A binder for this site has to cover a greasy surface while satisfying the charges around it. The target, a DUF5333 domain-containing protein from Pararhodobacter zhoushanensis, presents a mostly helical face in which leucines, a valine and a tyrosine lie among many arginines.

Target sequence: MSIKHAAFGAVVAATLGIAAPVQATSQEEINATLQADPQIWRDLFSLAVADEIRKNCETIEARTLRATGFVLGLYNEARSRGYSRQEIRAFQTADSTETRMRAEVMAYFAEHGVREGAPDTYCALGLSEIAAGSQAGELLRAR

The starting design is a 63-residue, three-helix minibinder: MDIADEIFDALENEDGAYELAKKMVEEVKEDSDDDDGTDKEIELLKQIIEFFIDYYKEAKEEQ

Folding the sequences together gives this model.
């Protein structure tokens, strides 16, 4: 047997116990916290709506200065909460963040008559957002 | 979200940062005749450039 395997097993179990319960702020916890932040999530949603419109409507473009400032403002807000560059970028690209945002944007689009593969329906929503002066609309310009 | 990826990728790439800055300046020039918005756009642009410099330095040090 062996011999040392039983003793090592006990030592390994003790080692795991020491590491697991200590206050680890995992990336998963950071992501959940930022996803639950009403201000950050609402602003990200507005950005996602604008991004999807400009990608699917050739006559509407992003206002590059405003969009850049908006993205950096969100980044700086997360930095002010104490998160590092790497943690914020990981939140931004996390599968859970992207999956939830996609679902919410798709639901919003369906509610407003947008259909996948129909650019005219994206353009119509984009013009409506611009005319309303919504957060998403402020990031867009019709050509 | 492609627009955020495009912005951060540009900030980590010297040529991309230049092209992004160029687009922003062109937009300010297009808006220059309109209103007090031009002053606000110039101030926003200055803040963004300062951010570019700091972000690029931090990202490079992490490599």
């Amino acid at each position: 047997m062996s011999i040392k395997h039983a003793a090592f097993g006990a030592v390994v179990a003790a080692t795991l116990g020491i590491a697991a319960p200590v206050q680890a702020t995992s990336q998963e916890e950071i992501n959940a916290t930022l996803q639950a932040d009403p201000q950050i999530w609402r602003d990200l949603f507005s950005l996602a709506v604008a991004d999807e419109i400009r990608k699917n409507c050739e006559t509407i473009e992003a206002r590059t200065l405003r969009a850049t400032g908006f993205v950096l403002g969100l980044y700086n807000e997360a930095r002010s909460r104490g998160y590092s560059r790497q943690e914020i970028r990981a939140f931004q690209t996390a599968d859970s963040t992207e999956t939830r945002m996609r679902a919410e944007v798709m639901a919003y689009f369906a509610e407003h008559g947008v259909r996948e593969g129909a650019p005219d329906t994206y353009c119509a929503l984009g013009l409506s957002e611009i005319a309303a002066g919504s957060q998403a609309g402020e990031l867009l310009r019709a050509r | 979200m492609d627009i955020a990826d495009e912005i951060f990728d540009a900030l980590e790439n010297e040529d991309g940062a230049y092209e992004l800055a160029k687009k922003m300046v062109e937009e300010v020039k297009e808006d220059s005749d309109d209103d007090d918005g031009t002053d606000k756009e110039i101030e926003l642009l200055k803040q963004i450039i300062e951010f570019f410099i700091d972000y690029y330095k931090e990202a490079k040090e992490e490599q």

Its first helix crosses target Leu47, Asp51 and Val71, its second meets Thr64 and Leu65, and its third runs from Leu65 past Leu72 and Tyr75 to Arg85. All structures and all changes in binding described here come from computation, not experiment. Each variant is built on the working design, the best so far, and compared with it. Substitutions always refer to the binder.

## Variant 1: position 30

Glu30Ser replaces a glutamate on helix 2 that forms a salt bridge with target Arg141. Predicted binding is essentially unchanged, and the starting design remains the working design. The short serine makes no steady contact with the target, which suggests that this ion pair contributes little, as is common when water can compete for both charges.

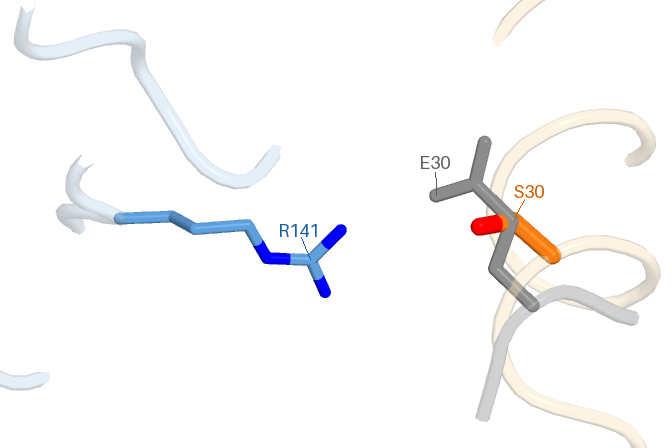
Glu30Ser near target Arg141, with the old side chain gray, the new one orange and the target's residues blue. Each close-up shows one of several predicted models, with close polar atoms joined by dashes; a bond that most other predictions lack is treated as absent in the text.

## Variant 2: position 44

Leu44Arg puts a positive charge on helix 3, where the leucine rests against target Leu65. The variant ranks lower and is dropped. The arginine still touches Leu65, but its charge now lies close to target Arg66, so repulsion is a likely cause. Elsewhere, binder Phe52 loses target Thr68, while binder Glu12 gains a salt bridge to target Arg89.

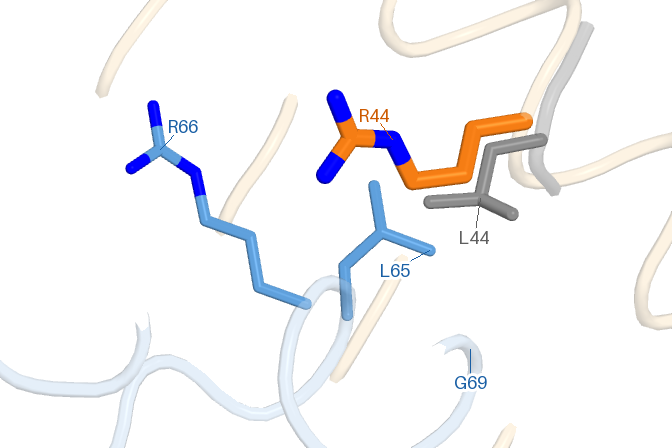
Leu44Arg with target Leu65, Arg66 and Gly69.

## Variant 3: position 12

Glu12Met removes a helix 1 carboxylate that pairs with target Arg85. The variant scores level with the working design and is not kept. Methionine finds no lasting partner, and the bridge from binder Asp9 to target Arg89 also disappears. Neither ion pair seems essential.

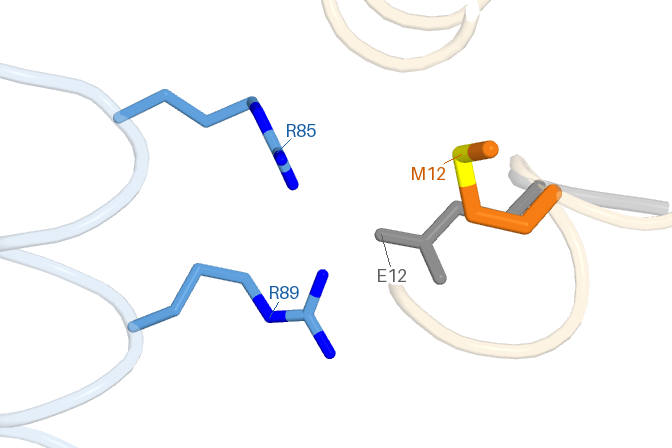
Glu12Met with target Arg85 and Arg89.

## Variant 4: positions 3, 4 and 51

In Ile3Tyr/Ala4Thr/Phe51Gln, the original isoleucine lies against target Leu47 and Asp51, the alanine grazes Val71 and Gln92, and the phenylalanine covers Leu72, Tyr75 and Asn76. Predicted binding is reduced, so none is kept.

Tyr3 retains a backbone hydrogen bond to target Asp51 but leaves Leu47 for Arg54, Ala62 and Ala67. Thr4 meets target Gln92, and Gln51 hydrogen-bonds to Asn76 while giving up Tyr75. Binder Met1 also loses target Leu47. Uncovering that leucine may be costly, although the three substitutions cannot be separated.

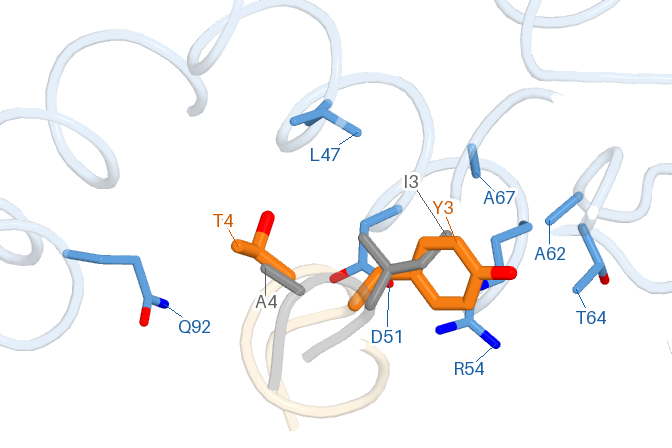
Ile3Tyr and Ala4Thr among target residues including Leu47, Asp51, Arg54 and Gln92.

## Variant 5: position 62

Glu62Asp shortens a side chain at the end of helix 3 that forms a salt bridge with target Arg85. The ranking hardly moves, and glutamate stays. Aspartate keeps the bridge, sits against Arg85 and hydrogen-bonds to target Gln86, so either length of acid appears to reach.

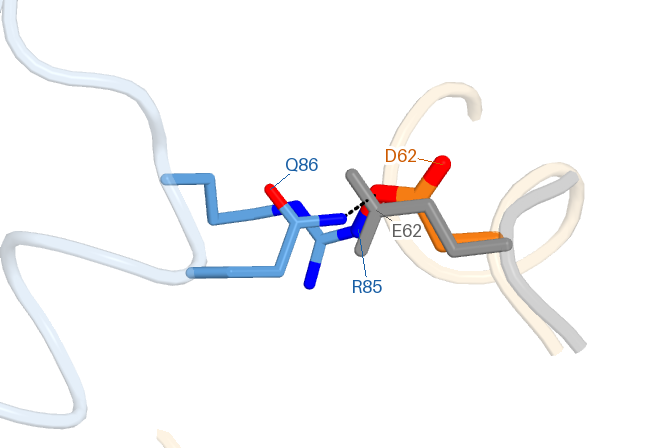
Glu62Asp with target Arg85 and Gln86.

## Variant 6: positions 2, 24 and 30

Asp2Glu/Met24Phe/Glu30Gln alters three sites. Asp2 pairs with target Lys55 and has a backbone hydrogen bond to Asp51, Met24 nestles against Thr64, Leu65 and Thr68, and Glu30 pairs with Arg141. The variant scores far below the working design and is discarded.

Glu2 loses the ion pair with target Lys55, Phe24 touches the same residues as methionine, and Gln30 only skims Glu61 and Arg141. Binder Glu6, Asp9 and Glu12 all lose their salt bridges. Since serine is tolerated at position 30, suspicion falls on the other two substitutions.

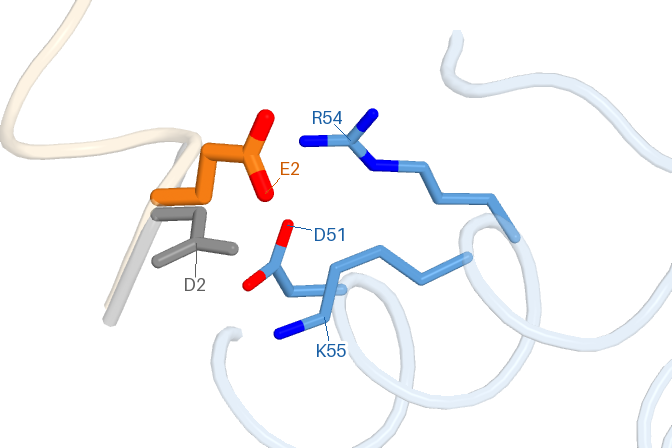
Asp2Glu with target Asp51, Arg54 and Lys55.

## Variant 7: position 9

Asp9Pro places proline within helix 1, where the aspartate pairs with target Arg89. This variant is predicted to bind much more weakly and is set aside. Proline scarcely reaches Arg89, and binder Met1 loses target Leu47. The same bridge vanishes without penalty in variant 3, so the backbone is the likelier cause: proline lacks the amide hydrogen that a helix needs and may distort this one.

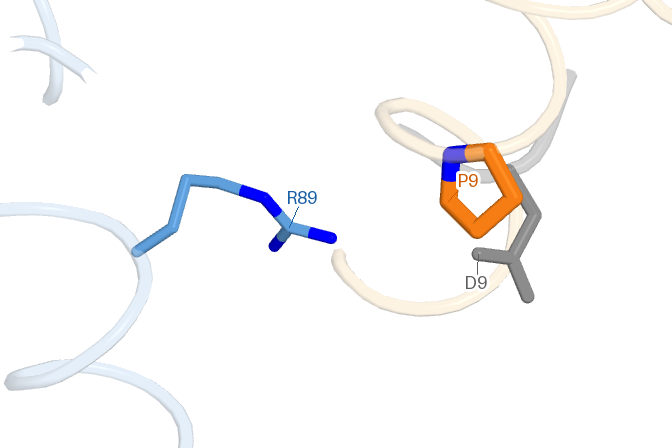
Asp9Pro beside target Arg89.

## Variant 8: position 62

Glu62Leu exchanges the acid paired with target Arg85 for a hydrocarbon. Predicted binding stays about the same, as does the working design. Leucine only brushes target Gln86, while binder Tyr55 gains a hydrogen bond involving the backbone at target Arg85. The charge at position 62 looks optional.

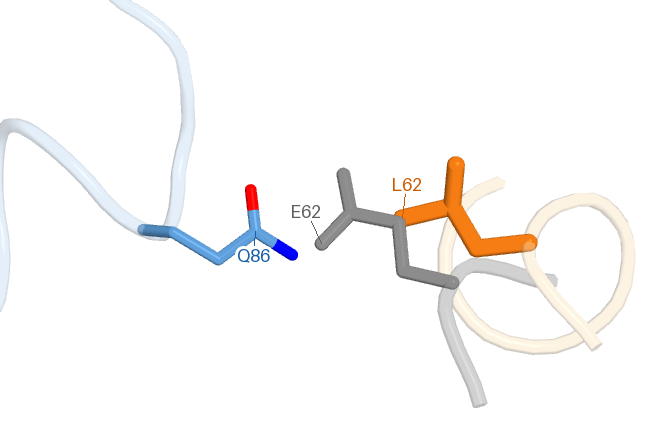
Glu62Leu near target Gln86, with the old binder laid onto the new pose.

## Variant 9: positions 4, 24 and 51

Ala4Pro/Met24Leu/Phe51Met changes one residue in each helix. Ala4 lightly touches target Val71 and Gln92, Met24 contacts Thr64, Leu65 and Thr68, and Phe51 contacts Leu72, Tyr75 and Asn76. The combination ranks lower and is not adopted.

Leu24 keeps its predecessor's partners, whereas Met51 retains only target Leu72. Pro4 meets target Leu47, but binder Met1 loses Leu47 and Ala48, and binder Asp2 loses its backbone bond to target Asp51. A disturbed N-terminus is a plausible cause, though no substitution is isolated.

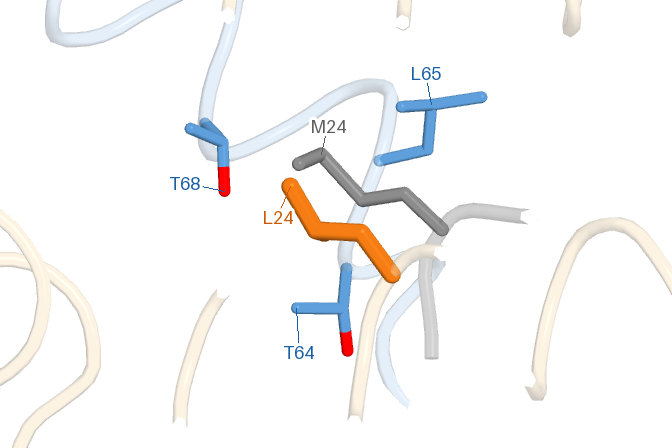
Met24Leu with target Thr64, Leu65 and Thr68.

## Variant 10: position 24

Met24Phe now appears alone, replacing the flexible side chain that lies against target Thr64, Leu65 and Thr68. Predicted binding is sharply reduced, and methionine stays.

The ring touches the same three residues, so its own contacts do not explain the drop. However, binder Glu27 loses a hydrogen bond to target Thr64, and the bridges from binder Glu6 and Asp9 break. A bulky, rigid ring may shift how the whole binder sits. This substitution could by itself account for variant 6.

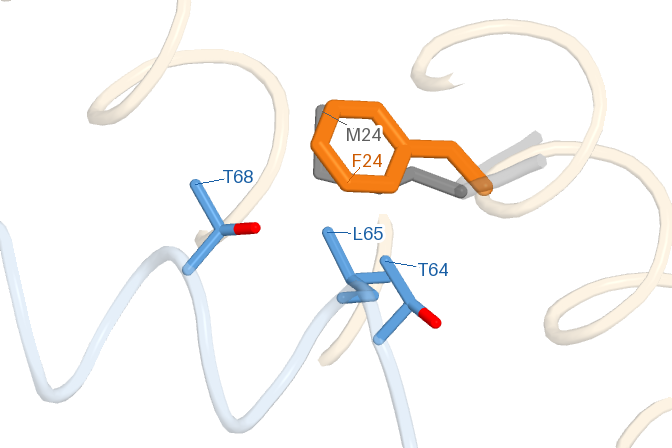
Met24Phe with target Thr64, Leu65 and Thr68.

## Variant 11: positions 2, 20 and 55

Asp2Tyr/Leu20Thr/Tyr55Arg replaces the aspartate beside target Asp51 and Lys55, a leucine that just reaches Thr64 and Thr68, and the tyrosine lying on Tyr75 and Arg85. The variant ranks far lower and is dropped. The model cannot place it reliably on the target, so no new contacts can be described. An arginine facing target Arg85 could be repulsive, but the other substitutions may matter as much.

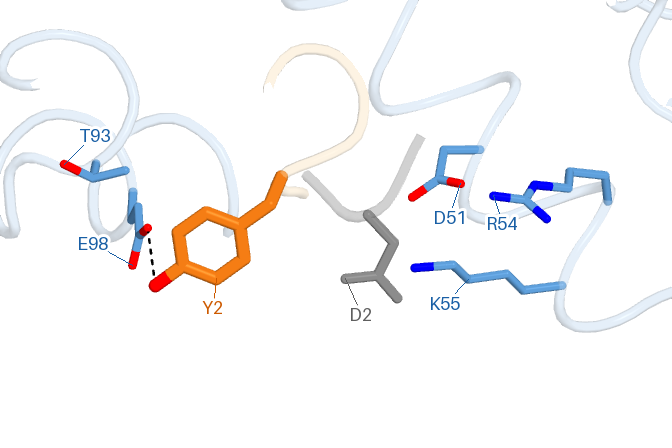
Asp2Tyr with target Asp51, Arg54, Lys55, Thr93 and Glu98.

## Variant 12: positions 3, 8 and 55

Ile3His/Phe8Asp/Tyr55Asp makes three large, mainly nonpolar side chains polar. Ile3 contacts target Leu47 and Asp51, Phe8 spans Val71, Leu72, Tyr75, Arg89 and Gln92, and Tyr55 contacts Tyr75 and Arg85. The result scores far below the working design and is not kept.

Again, the position of the binder is too uncertain to read. Burying aspartate in place of an aromatic ring would be expensive even with arginines nearby, though the loss cannot be assigned to one site.

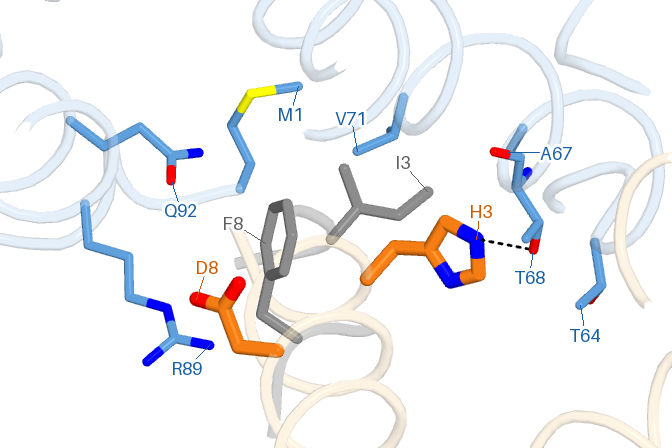
Ile3His and Phe8Asp with target residues including Thr68, Val71, Arg89 and Gln92.

## Variant 13: position 51

Phe51Val removes the ring that covers target Leu72, Tyr75 and Asn76. Predicted binding is largely unchanged, and phenylalanine is retained. Valine touches only Leu72, a target residue that binder Leu11 now reaches and binder Ile48 leaves. The ring seems dispensable, so its loss is probably not the main explanation for variants 4 and 9.

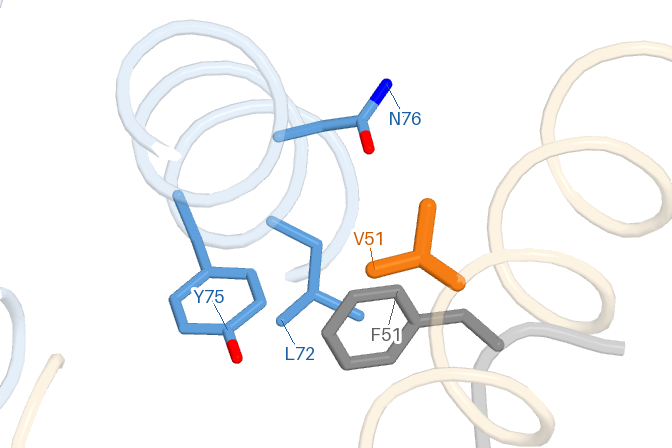
Phe51Val with target Leu72, Tyr75 and Asn76.

## Variant 14: position 59

Ala59Val enlarges a helix 3 residue that makes only slight contact with target Arg85. The variant scores above the working design and takes its place. Valine now sits against Arg85, with no other contacts gained or lost. An arginine has a long hydrocarbon stem below its charge, and the added methyl groups probably fill a gap beside it.

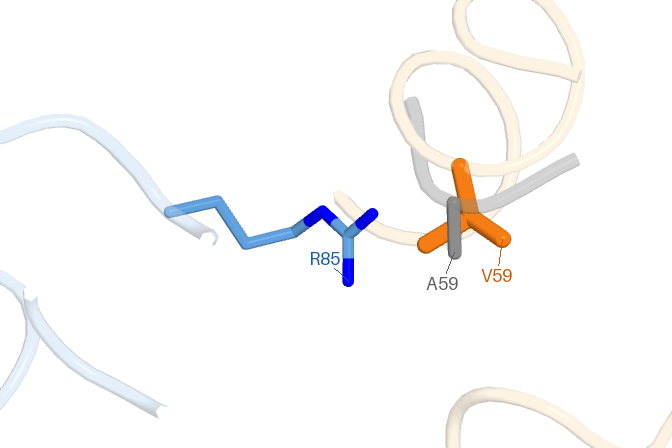
Ala59Val beside target Arg85.

## Variant 15: positions 2, 48 and 62

Asp2Ser/Ile48Val/Glu62Asp shortens three side chains in the design carrying Val59. Asp2 engages target Asp51 and Lys55, Ile48 lies over Thr68, Gly69 and Leu72, and Glu62 bonds to Arg85 and Gln86. The variant ranks about equally, so the working design stands.

Ser2 makes only glancing contacts, Val48 settles on target Leu65 and Thr68, and Asp62 keeps both partners. Binder Met1 trades target Leu44, Leu47 and Ala48 for a backbone bond to Lys55, while binder Leu11 reaches target Leu72. The N-terminus apparently can rearrange, although gains and losses may be cancelling.

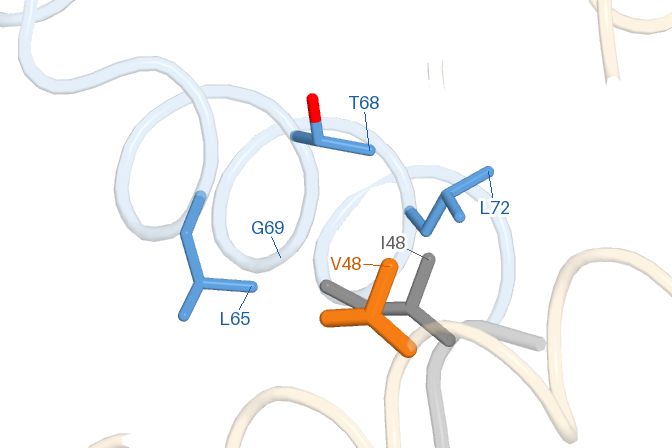
Ile48Val with target Leu65, Thr68, Gly69 and Leu72.

## Variant 16: positions 31, 44 and 48

In Asp31Leu/Leu44Glu/Ile48Val, the original aspartate pairs with target Arg141, the leucine touches Leu65, and the isoleucine covers Thr68, Gly69 and Leu72. Predicted binding is improved, and all three substitutions join Val59 in the working design.

Glu44 keeps contact with target Leu65 and adds a salt bridge to Arg66. Val48 fits against target Leu65, Thr68 and Gly69, and Leu31 only skims Arg63 and Arg141. Binder Ile3 and Ile7 gain target Ala67 and binder Leu11 gains Leu72, while a few contacts lapse, including binder Phe51 with target Tyr75. Charge matching at position 44 would fit both this result and variant 2, but Glu44 is not tested alone.

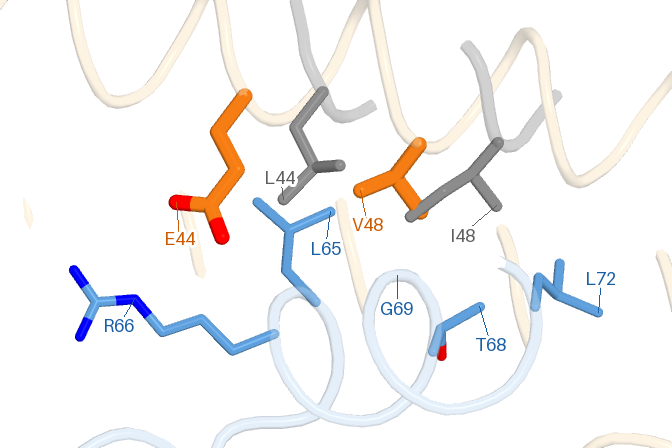
Ile48Val and Leu44Glu with target Leu65, Arg66, Thr68, Gly69 and Leu72.

## Variant 17: position 62

Glu62Asp is applied to the new working design, whose glutamate pairs with target Arg85 and hydrogen-bonds to Gln86. There is no appreciable change in predicted binding, and glutamate remains. Aspartate reproduces the same contacts, consistent with the tolerance already seen here.

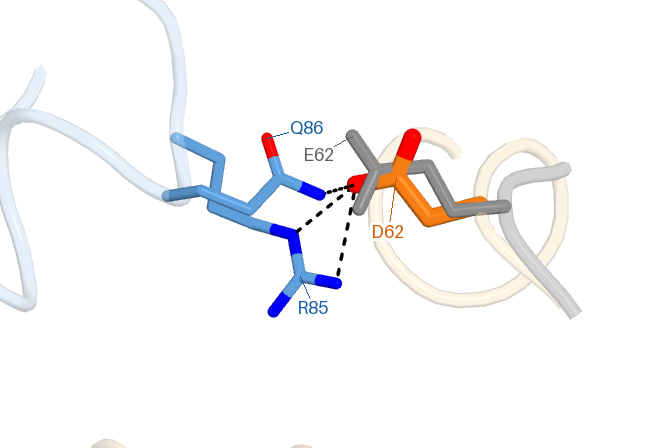
Glu62Asp beside target Arg85 and Gln86.

## The final design and its target

The best design is variant 16, which carries Asp31Leu/Leu44Glu/Ile48Val/Ala59Val. It is predicted to bind much more tightly than the starting design, and its interface is modelled with confidence.

Final sequence: MDIADEIFDALENEDGAYELAKKMVEEVKELSDDDDGTDKEIEELKQVIEFFIDYYKEVKEEQ

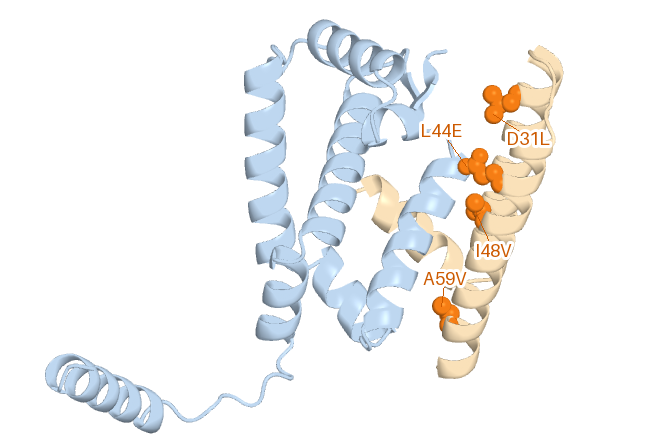
The final complex, with the target pale blue, the binder pale orange and the side chains that differ from the start as orange spheres.

The predictions favor a nonpolar centre. Binder Ile3, Ile7, Phe8, Leu11, Phe51 and Tyr55 together cover target Leu47, Val71, Leu72 and Tyr75, although position 51 accepts valine and the others are not varied singly. Against target Thr64, Leu65 and Thr68, flexible methionine is preferred to phenylalanine at binder position 24, and valine suffices at 48.

At the rim, the clearest predicted gain comes from valine at binder position 59, against target Arg85. Near target Arg66, the results point to an acid at binder position 44. The salt bridges from binder positions 12, 30 and 62 each appear dispensable.

The predictions argue against proline in the middle of helix 1, phenylalanine at 24 and a positive charge at 44. On the weaker evidence of combined substitutions, they also discourage replacing Ile3, Phe8 and Tyr55 with strongly polar or charged side chains.